The target was a UPF0033 domain-containing protein from Bacillales.

Target sequence: MTARIEPDHTYDAGPTGCGELIMNLFLTMKKMRNEQVIKVISYDPGAREDIPAWCRLQNHLLLKREDEGKVSQYYIQKKMSHR

Starting antibody Fv, with VH and VL each numbered sequentially: VH: QVQLVQSGAEVKKPGASVKVSCKASGYTFTTYGINWMRQAPGQGLEWMGWIYTRSGIAKYADKFQGRVTFTLDTSISTAYMELSRLRSDDTAVYYCARIRRYQSGFAYWGQGTLVTVSS VL: DVVMTQSPLSLPVTLGQPASISCRSSQSLEDDYVNINLHWYLQKPGQSPQLLIYKASNRASGVPDRFSGSGSGTDFTLKISRVEAEDVGVYYCMQKDEFSVTFGQGTKLEIK

Predicted structure:
């Protein structure tokens, strides 16, 4: 059986696009402790490309993506992003 | 300069339906969703749900599930709320609203549409 | 469902005096302190609601600095340092979570 991921935080983007989602996610994750997990819920079809790309840019780990129709969910683990 | 302009007041009988329009201007319509609230006379505000204008995905408050439908006409930057099987306790002012940037509360409200349901 | 409870429900205030309105949620409203989804609105007589305070403590555009918000977790406060005649109306707190948006019952502020 696959282990379930229990997020430390949940961010539901609601009826907004990825630009504002990413800004809010950045601000939220800035305050998170390293290794904490946030679950992100997006209703924008562009999120499937934009969120994984943002995780790579920020050096955060995208643990899981789940899709249900046009709704997508992302489990992102904060990693130490610099030296 | 962001404006939300709603359709005019309506009088309906029980069992009928009503469709309220909300025309947006002053921004790119598909960048923000439209939320719907109502307020019965002398009462507080009640959230009915939202529709995301880019995807057409709607969420409805549990109380209204099955009776309310949100639709869009993006060609004229307009959102619609249709409430069916009207009852007298649906008499209220209905508002559309848009969030402030970064999901920071409802900064822009329509002027309200009074819907009166009476026999 | 999150329940939002305001107190007082009726608030007569003398012009120029301070006023304070409390809002309590049945569940914590923080994912962390950056994303407090608690907002305050004023509905003046005969008007649509207007946003006063967003994310607990940030004044919306055009809102005078005599308005301030504070709080976290389940307890939130709106303060008016000096009540003016144009402050008359009904004040609502509002929360948003992934499932719903909920308003408090409202606090009617009147000049006595």
């Amino acid at each position: 059986m696959t282990a379930r991921i229990e997020p430390d935080h949940t961010y539901d983007a609601g009826p907004t696009g990825c630009g504002e989602l990413i800004m809010n996610l950045f601000l939220t994750m800035k305050k998170m402790r390293n290794e904490q997990v946030i679950k992100v819920i997006s209703y924008d079809p562009g999120a499937r490309e934009d969120i994984p790309a943002w995780c790579r840019l920020q050096n955060h780990l995208l643990l899981k993506r789940e899709d249900e129709g046009k709704v997508s969910q992302y489990y992102i683990q904060k990693k130490m992003s610099h030296r | 300069q962001v404006q939300l302009v709603q359709s005019g007041a309506e009088v309906k009988k029980p069992g009928a339906s009503v469709k309220v329009s909300c025309k947006a201007s002053g921004y790119t319509f598909t960048t923000y969703g439209i939320n719907w609230m109502r307020q019965a006379p002398g009462q507080g505000l009640e959230w009915m749900g939202w529709i995301y204008t880019r995807s057409g995905i709607a969420k409805y408050a549990d109380k209204f599930q099955g009776r309310v439908t949100f639709t869009l006409d993006t060609s004229i930057s307009t959102a619609y709320m249709e409430l069916s099987r009207l009852r007298s306790d649906d008499t209220a002012v209905y508002y559309c609203a848009r969030i402030r940037r970064y999901q920071s509360g409802f900064a822009y409200w329509g002027q309200g549409t009074l819907v009166t349901v009476s026999s | 469902d999150v329940v939002m409870t305001q107190s007082p429900l009726s608030l007569p205030v003398t012009l120029g005096q301070p006023a304070s309105i409390s809002c309590r949620s049945s569940q914590s409203l923080e994912d962390d302190y950056v994303n407090i989804n608690l907002h305050w609105y004023l509905q003046k007589p005969g008007q649509s609601p207007q946003l006063l305070i967003y994310k607990a403590s940030n004044r919306a555009s055009g809102v005078p600095d005599r308005f301030s918000g504070s709080g976290s977790g389940t307890d939130f406060t709106l303060k008016i340092s000096r009540v003016e005649a144009e402050d008359v109306g009904v004040y609502y707190c509002m929360q948003k979570d992934e499932f719903s948006v909920t308003f408090g019952q409202g606090t009617k502020l009147e000049i006595k």

The structures and binding outcomes described here are all predictions, with no experimental measurements behind them.

## Trial 1: VH 57 and 102

Swapping in VH I57L and VH Y102R gave a far poorer predicted binder than the starting design. VH Ile57 had rested against target Tyr43 and Lys70. VH Tyr102, in CDR-H3, had lain along the target helix at Glu20, Met23 and Asn24, its backbone hydrogen-bonded to Glu20. Arginine might seem a natural partner for that glutamate, but the variant could not be placed reliably on the target, so neither swap could be singled out.

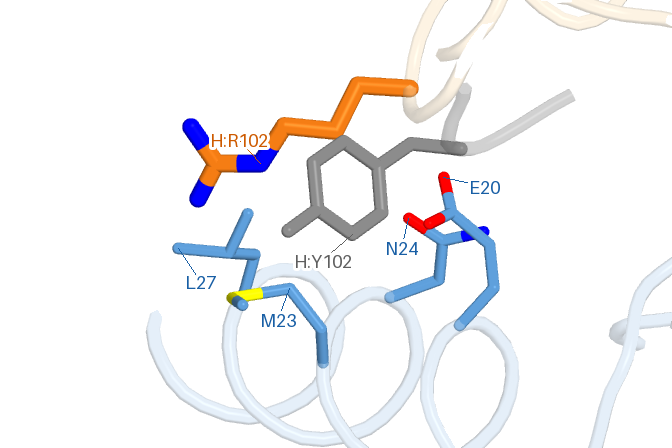
VH Y102R, with the old side chain gray, the new one orange, and target Glu20, Met23, Asn24 and Leu27 blue. The close-ups each come from a single predicted structure, whose polar contacts are dashed; the text goes by what most predictions agree on, which may be fewer bonds.

## Trial 2: VH 104 and VL 32

With VH S104Y and VL D32F, computed binding went up. VH Ser104 had made no steady contact, whereas the longer tyrosine reached target Asn24 and hydrogen-bonded to it. In CDR-L1, VL Asp32 had sat against target His9, and the phenylalanine only grazed target Thr28. Hydrogen bonds from VH Tyr32 to target Glu20 and from VH Gln103 to the target Ala13 backbone disappeared.

The new link to the helix may have outweighed those losses, though neither swap was tested alone. Both were carried forward in the best design so far.

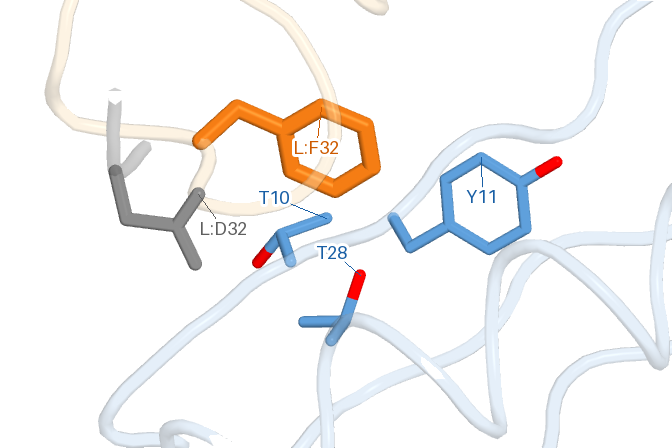
VL D32F near target Thr10, Tyr11 and Thr28, with the old binder laid onto the new pose.

## Trial 3: VH 33 and 52

The pair VH G33S and VH Y52F was predicted to be harmful. VH Gly33 had shared a backbone-to-backbone hydrogen bond with target Pro15, which serine merely leaned on. VH Tyr52, in CDR-H2, had nestled among target Pro15, Thr16, Tyr43 and Asp44, hydrogen-bonding to Asp44 and the backbones of Thr16 and Gly17. Phenylalanine kept the packing but, lacking the hydroxyl, made none of these bonds. New contacts between VL Tyr33 and target Thr10 apparently could not compensate.

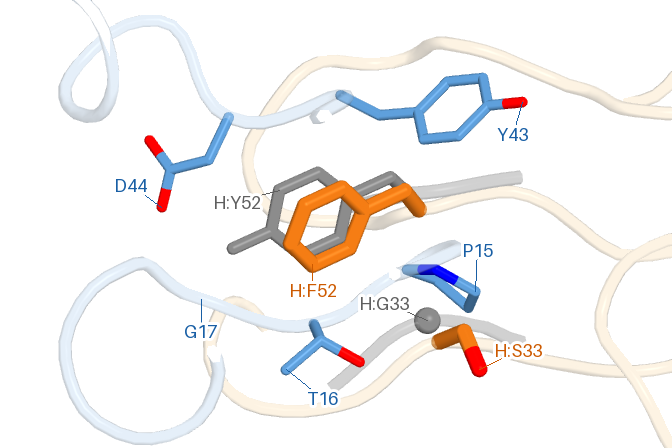
VH Y52F and VH G33S with target Pro15, Thr16, Gly17, Tyr43 and Asp44.

## Trial 4: VH 54 and 102

Computed binding went down with VH R54Y and VH Y102L. VH Arg54 had formed a salt bridge with target Asp44, while the neutral tyrosine only lay against Asp44 and neighboring Pro45. VH Leu102 preserved the backbone hydrogen bond to target Glu20 and the packing with Glu20 and Met23. The lost charge pair was therefore the likelier cause.

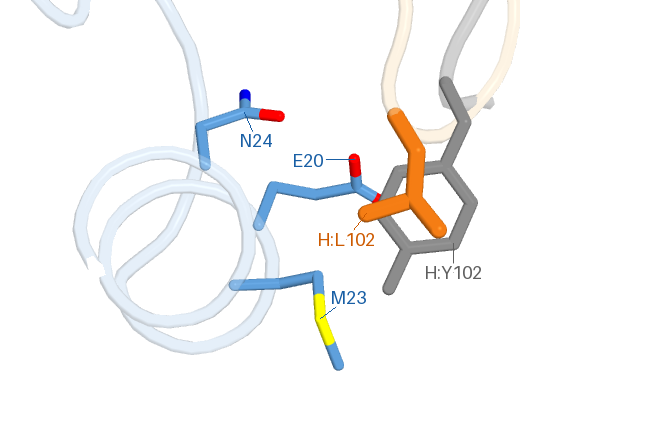
VH Y102L beside target Glu20, Met23 and Asn24.

## Trial 5: VH 35 and VL 34

VH N35V with VL V34Y made a far poorer predicted binder than the best design so far. VH Asn35 had lacked a steady target contact, and VL Val34 had touched target Thr28. No dependable complex emerged to explain the result. Tyrosine may have been too bulky beside the helix, or the VH swap may have disturbed the antibody's own structure.

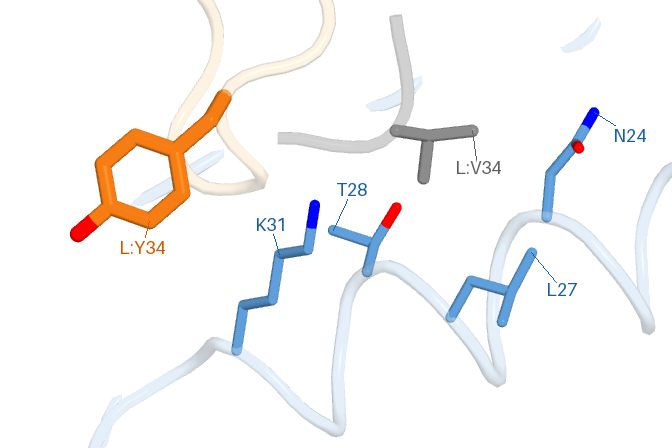
VL V34Y laid onto the earlier design's pose, near target Asn24, Leu27, Thr28 and Lys31.

## Trial 6: VH 33 and VL 33

Together, VH G33D and VL Y33F were predicted to be very harmful. VH Gly33 had bonded to the backbone of target Pro15, and VL Tyr33 had rested on target Thr28 and Lys31. A charged side chain would plausibly fit badly where two backbones met so closely, but the variant's placement was too uncertain to confirm this.

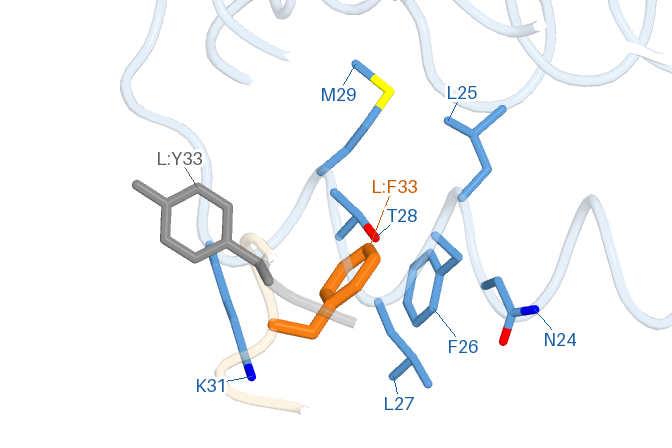
VL Y33F laid onto the earlier design's pose, with target Asn24 through Met29 and Lys31.

## Trial 7: VH 33 and 102

VH G33A plus VH Y102H was predicted to be harmless but brought no gain, so neither swap was kept. VH Ala33 touched target Pro15 without glycine's backbone hydrogen bond. VH His102 stayed against target Glu20 but lost the backbone bond to it and the contact with target Met23, and VH Tyr52 stopped packing against target Thr16. These losses did not explain the level outcome, which suggested that those particular contacts were dispensable.

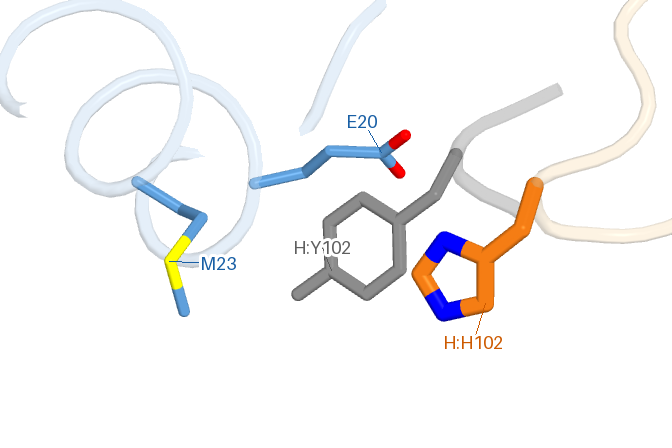
VH Y102H with target Glu20 and Met23.

## Trial 8: VH 50 and 52

After VH W50Y and VH Y52R, computed binding went down sharply. VH Trp50 had covered target Gly14, Pro15 and Tyr43, next to the hydrogen bonds of VH Tyr52. The variant found no convincing position on the target. A smaller ring and a flexible, charged chain probably could not replace two aromatics fitted to these target loops.

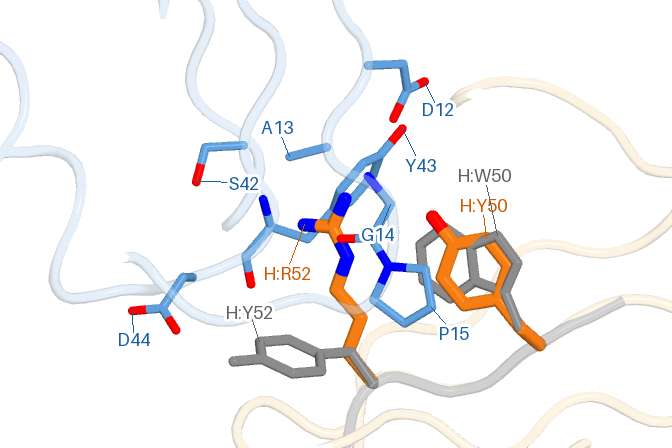
VH Y52R and VH W50Y laid onto the earlier design's pose, with target Asp12 through Pro15 and Ser42 through Asp44.

## Trial 9: VH 52 and VL 34

Combining VH Y52F with VL V34G produced a poorer predicted binder. VH Phe52 again kept the ring's packing, now including target Gly17, and again lost the hydrogen bonds. VL Gly34 gave up valine's contact with target Thr28 and only brushed target Lys31. Two setbacks sharing Y52F pointed toward the hydroxyl, although each involved a second swap.

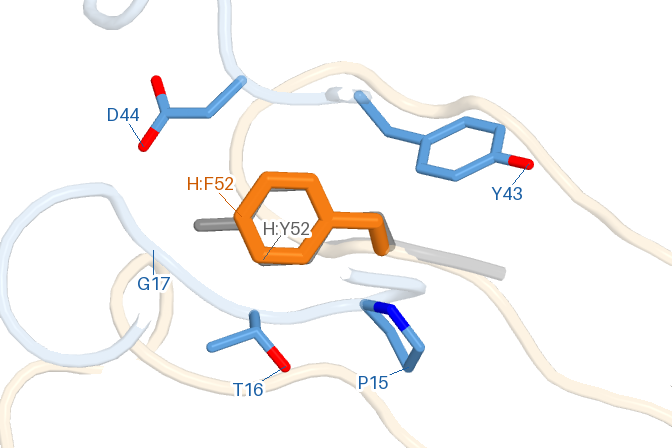
VH Y52F among target Pro15, Thr16, Gly17, Tyr43 and Asp44.

## Trial 10: VH 55 and 57

The swaps VH S55D and VH I57P were predicted to be harmful. VH Ser55 had hydrogen-bonded to the backbone of target Tyr43. Aspartate, whose charged side chain cannot donate a hydrogen bond, lost that link, though it kept a backbone bond to target Lys70 and lay against Pro45 and Lys70. VH Pro57 still met target Tyr43 and Lys70, and VL Tyr33 gained contact with target Thr10. The missing donor, or proline's constraint on CDR-H2, could have been responsible.

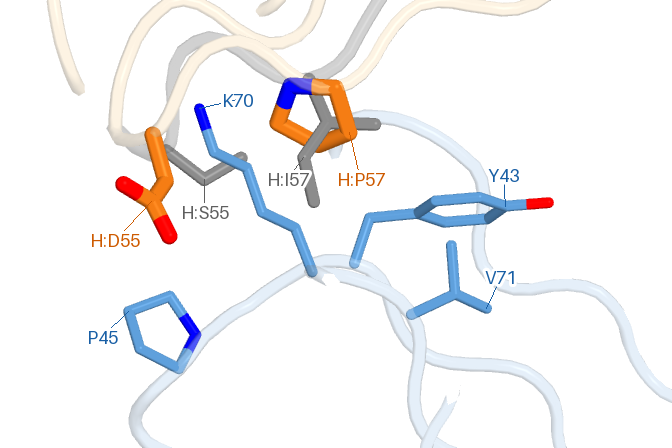
VH S55D and VH I57P with target Tyr43, Pro45, Lys70 and Val71.

## Trial 11: VH 32 and 57

Computed binding went down when VH Y32A was paired with VH I57Q. VH position 32 only skimmed target Pro15, as either tyrosine or alanine. VH Gln57 retained isoleucine's contact with target Tyr43 but lost the one with Lys70. A hydrophobic side chain may better suit that aromatic ring and the lysine's hydrocarbon stem.

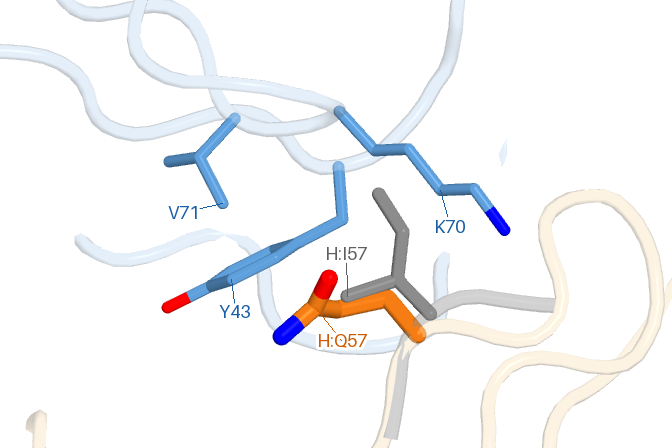
VH I57Q near target Tyr43, Lys70 and Val71.

## Trial 12: VH 52 and VL 98

The variant carrying VH Y52V and VL E98K was a far poorer predicted binder. Valine removed the ring and hydroxyl with which VH Tyr52 had engaged the target loops. Lysine reversed the charge of VL Glu98, which had lain against target Asp12. That reversal might look favorable beside an acid, but there was no trustworthy model of the complex in which to judge it.

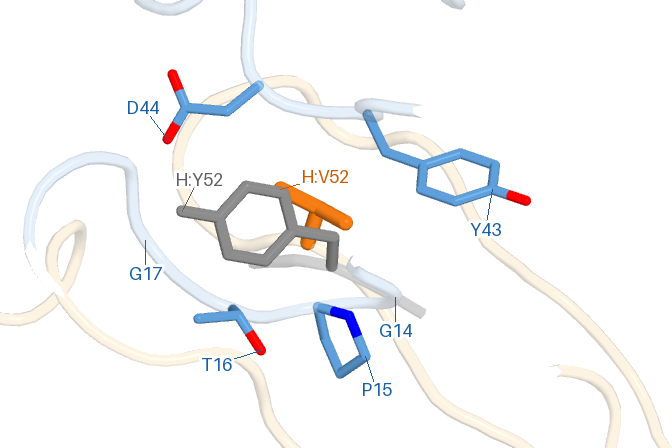
VH Y52V with target Gly14 through Gly17, Tyr43 and Asp44.

## Trial 13: VH 32 and VL 99

VH Y32T with VL F99T was predicted to be helpful. VH Thr32 made the same faint contact with target Pro15 as tyrosine had. In CDR-L3, VL Phe99 had lacked a steady target partner, and threonine just reached target Asp12. Such marginal contacts did not explain the gain. Both swaps joined those from trial 2 in the best design so far.

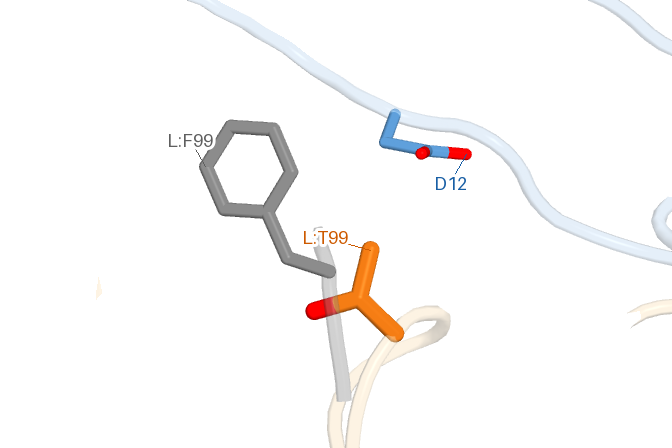
VL F99T beside target Asp12.

## Trial 14: VH 52 and 101

With VH Y52T and VH R101H, computed binding went down steeply. In the best design so far, VH Tyr52 contacted target Pro15, Tyr43 and Asp44 and hydrogen-bonded to Asp44 and the Gly17 backbone. Threonine kept only the Pro15 contact, its hydroxyl presumably sitting on too short a side chain. VH His101 packed against and hydrogen-bonded to target Glu20, which arginine had hardly reached, but this did not rescue the pair.

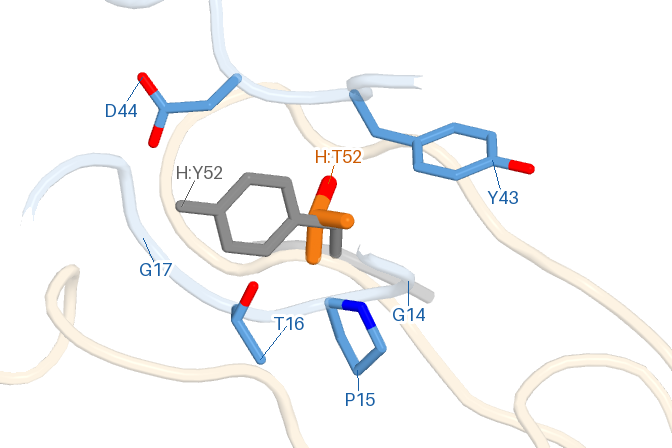
VH Y52T with target Gly14 through Gly17, Tyr43 and Asp44.

## Trial 15: VH 52 and VL 32

Pairing VH Y52T with VL F32Q was predicted to be very harmful. VH Thr52 touched target Pro15 and Tyr43 but made none of tyrosine's hydrogen bonds. VL Phe32 had by now settled against target His9, Thr28, Lys31 and Met32, with a backbone hydrogen bond to Lys31. Glutamine left only a glancing contact with His9, and VL Tyr33 also lost target Thr28. Both patches thus lost an aromatic ring, and either loss could have contributed.

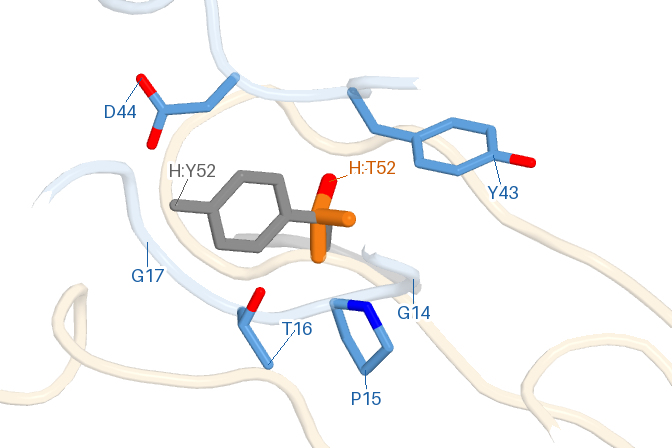
VH Y52T shown against target Gly14 through Gly17, Tyr43 and Asp44.

## Trial 16: VH 50 and 54

VH W50I and VH R54E yielded a far poorer predicted binder. Isoleucine lacked the broad face that VH Trp50 had presented to target Gly14, Pro15 and Tyr43. Glutamate put a negative charge where VH Arg54 had paired with target Asp44. Lost packing and repulsion were both plausible, but the variant could not be positioned with confidence.

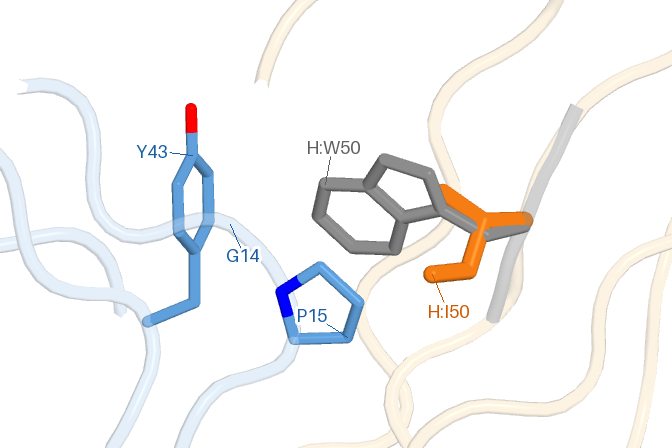
VH W50I laid onto the earlier design's pose, with target Gly14, Pro15 and Tyr43.

## Trial 17: VH 32 and VL 33

After VH T32L and VL Y33L, computed binding went up, and both swaps were kept. VH Leu32 lightly touched target Thr16 and Glu20 as well as Pro15, while VL Leu33 preserved tyrosine's packing with target Tyr11 and Thr28. The clearer changes lay nearby: VH Tyr52 regained its hydrogen bond to the target Thr16 backbone, VL Val34 met target Asn24, and VL Asn35 met target Tyr11. One or both leucines may have let neighboring residues sit closer to the target.

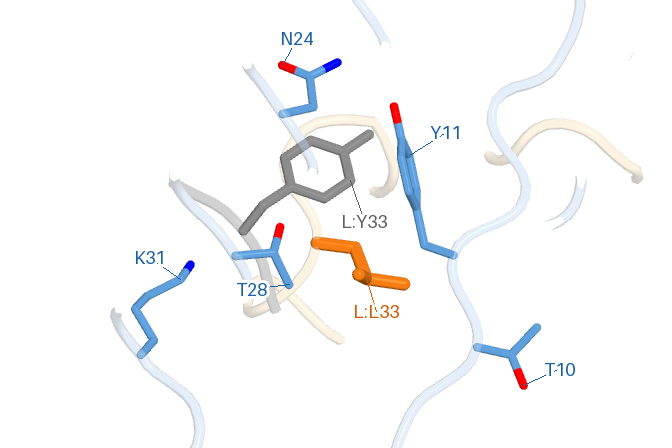
VL Y33L with target Thr10, Tyr11, Asn24, Thr28 and Lys31.

## The best design and what the target favored

Trial 17 gave the best design overall, a far better predicted binder than the start. It carried VH Y32L and S104Y, and VL D32F, Y33L and F99T.

Final sequence: VH: QVQLVQSGAEVKKPGASVKVSCKASGYTFTTLGINWMRQAPGQGLEWMGWIYTRSGIAKYADKFQGRVTFTLDTSISTAYMELSRLRSDDTAVYYCARIRRYQYGFAYWGQGTLVTVSS VL: DVVMTQSPLSLPVTLGQPASISCRSSQSLEDFLVNINLHWYLQKPGQSPQLLIYKASNRASGVPDRFSGSGSGTDFTLKISRVEAEDVGVYYCMQKDETSVTFGQGTKLEIK

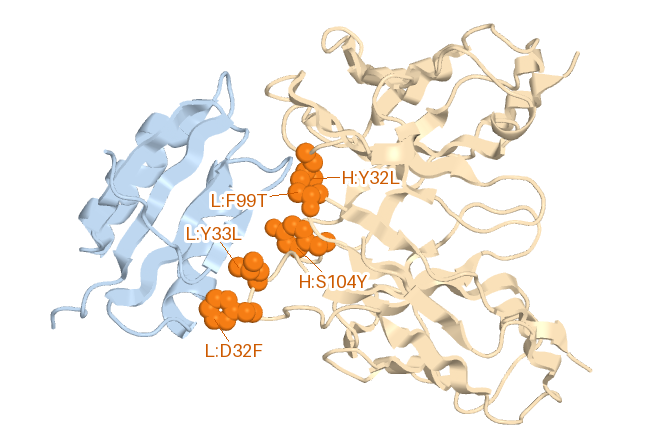
The whole final complex, with the target pale blue, the binder pale orange, and side chains that differ from the start as orange spheres.

Against the target loops, the predictions favored keeping CDR-H2 intact. VH Trp50 and Tyr52 supplied broad rings against target Pro15 and Tyr43, and the tyrosine added hydrogen bonds to Thr16, Gly17 and Asp44. Around them, VH Arg54 and Lys59 offered positive charges to target Asp44 and Asp12 respectively, VH Ser55 a small hydrogen-bond donor, and VH Ile57 a hydrophobic surface.

Along the target helix, the favored design paired VH Arg101 with target Glu20, laid VH Tyr102 against Glu20 and Met23, and hydrogen-bonded VH Tyr104 to Glu20 and Asn24. Hydrophobic residues at VL 32 to 34 covered the target patch around His9, Tyr11, Asn24 and Thr28, while VL Glu98 lay along target Asp12 to Gly14.

Because every swap came with another, preferences at single positions remained inferences. The predictions favored glycine or alanine at VH 33 and allowed more freedom at VH 32. They argued against acidic residues at VH 33, 54 or 55, against glycine or tyrosine at VL 34, and most consistently against replacing VH Tyr52.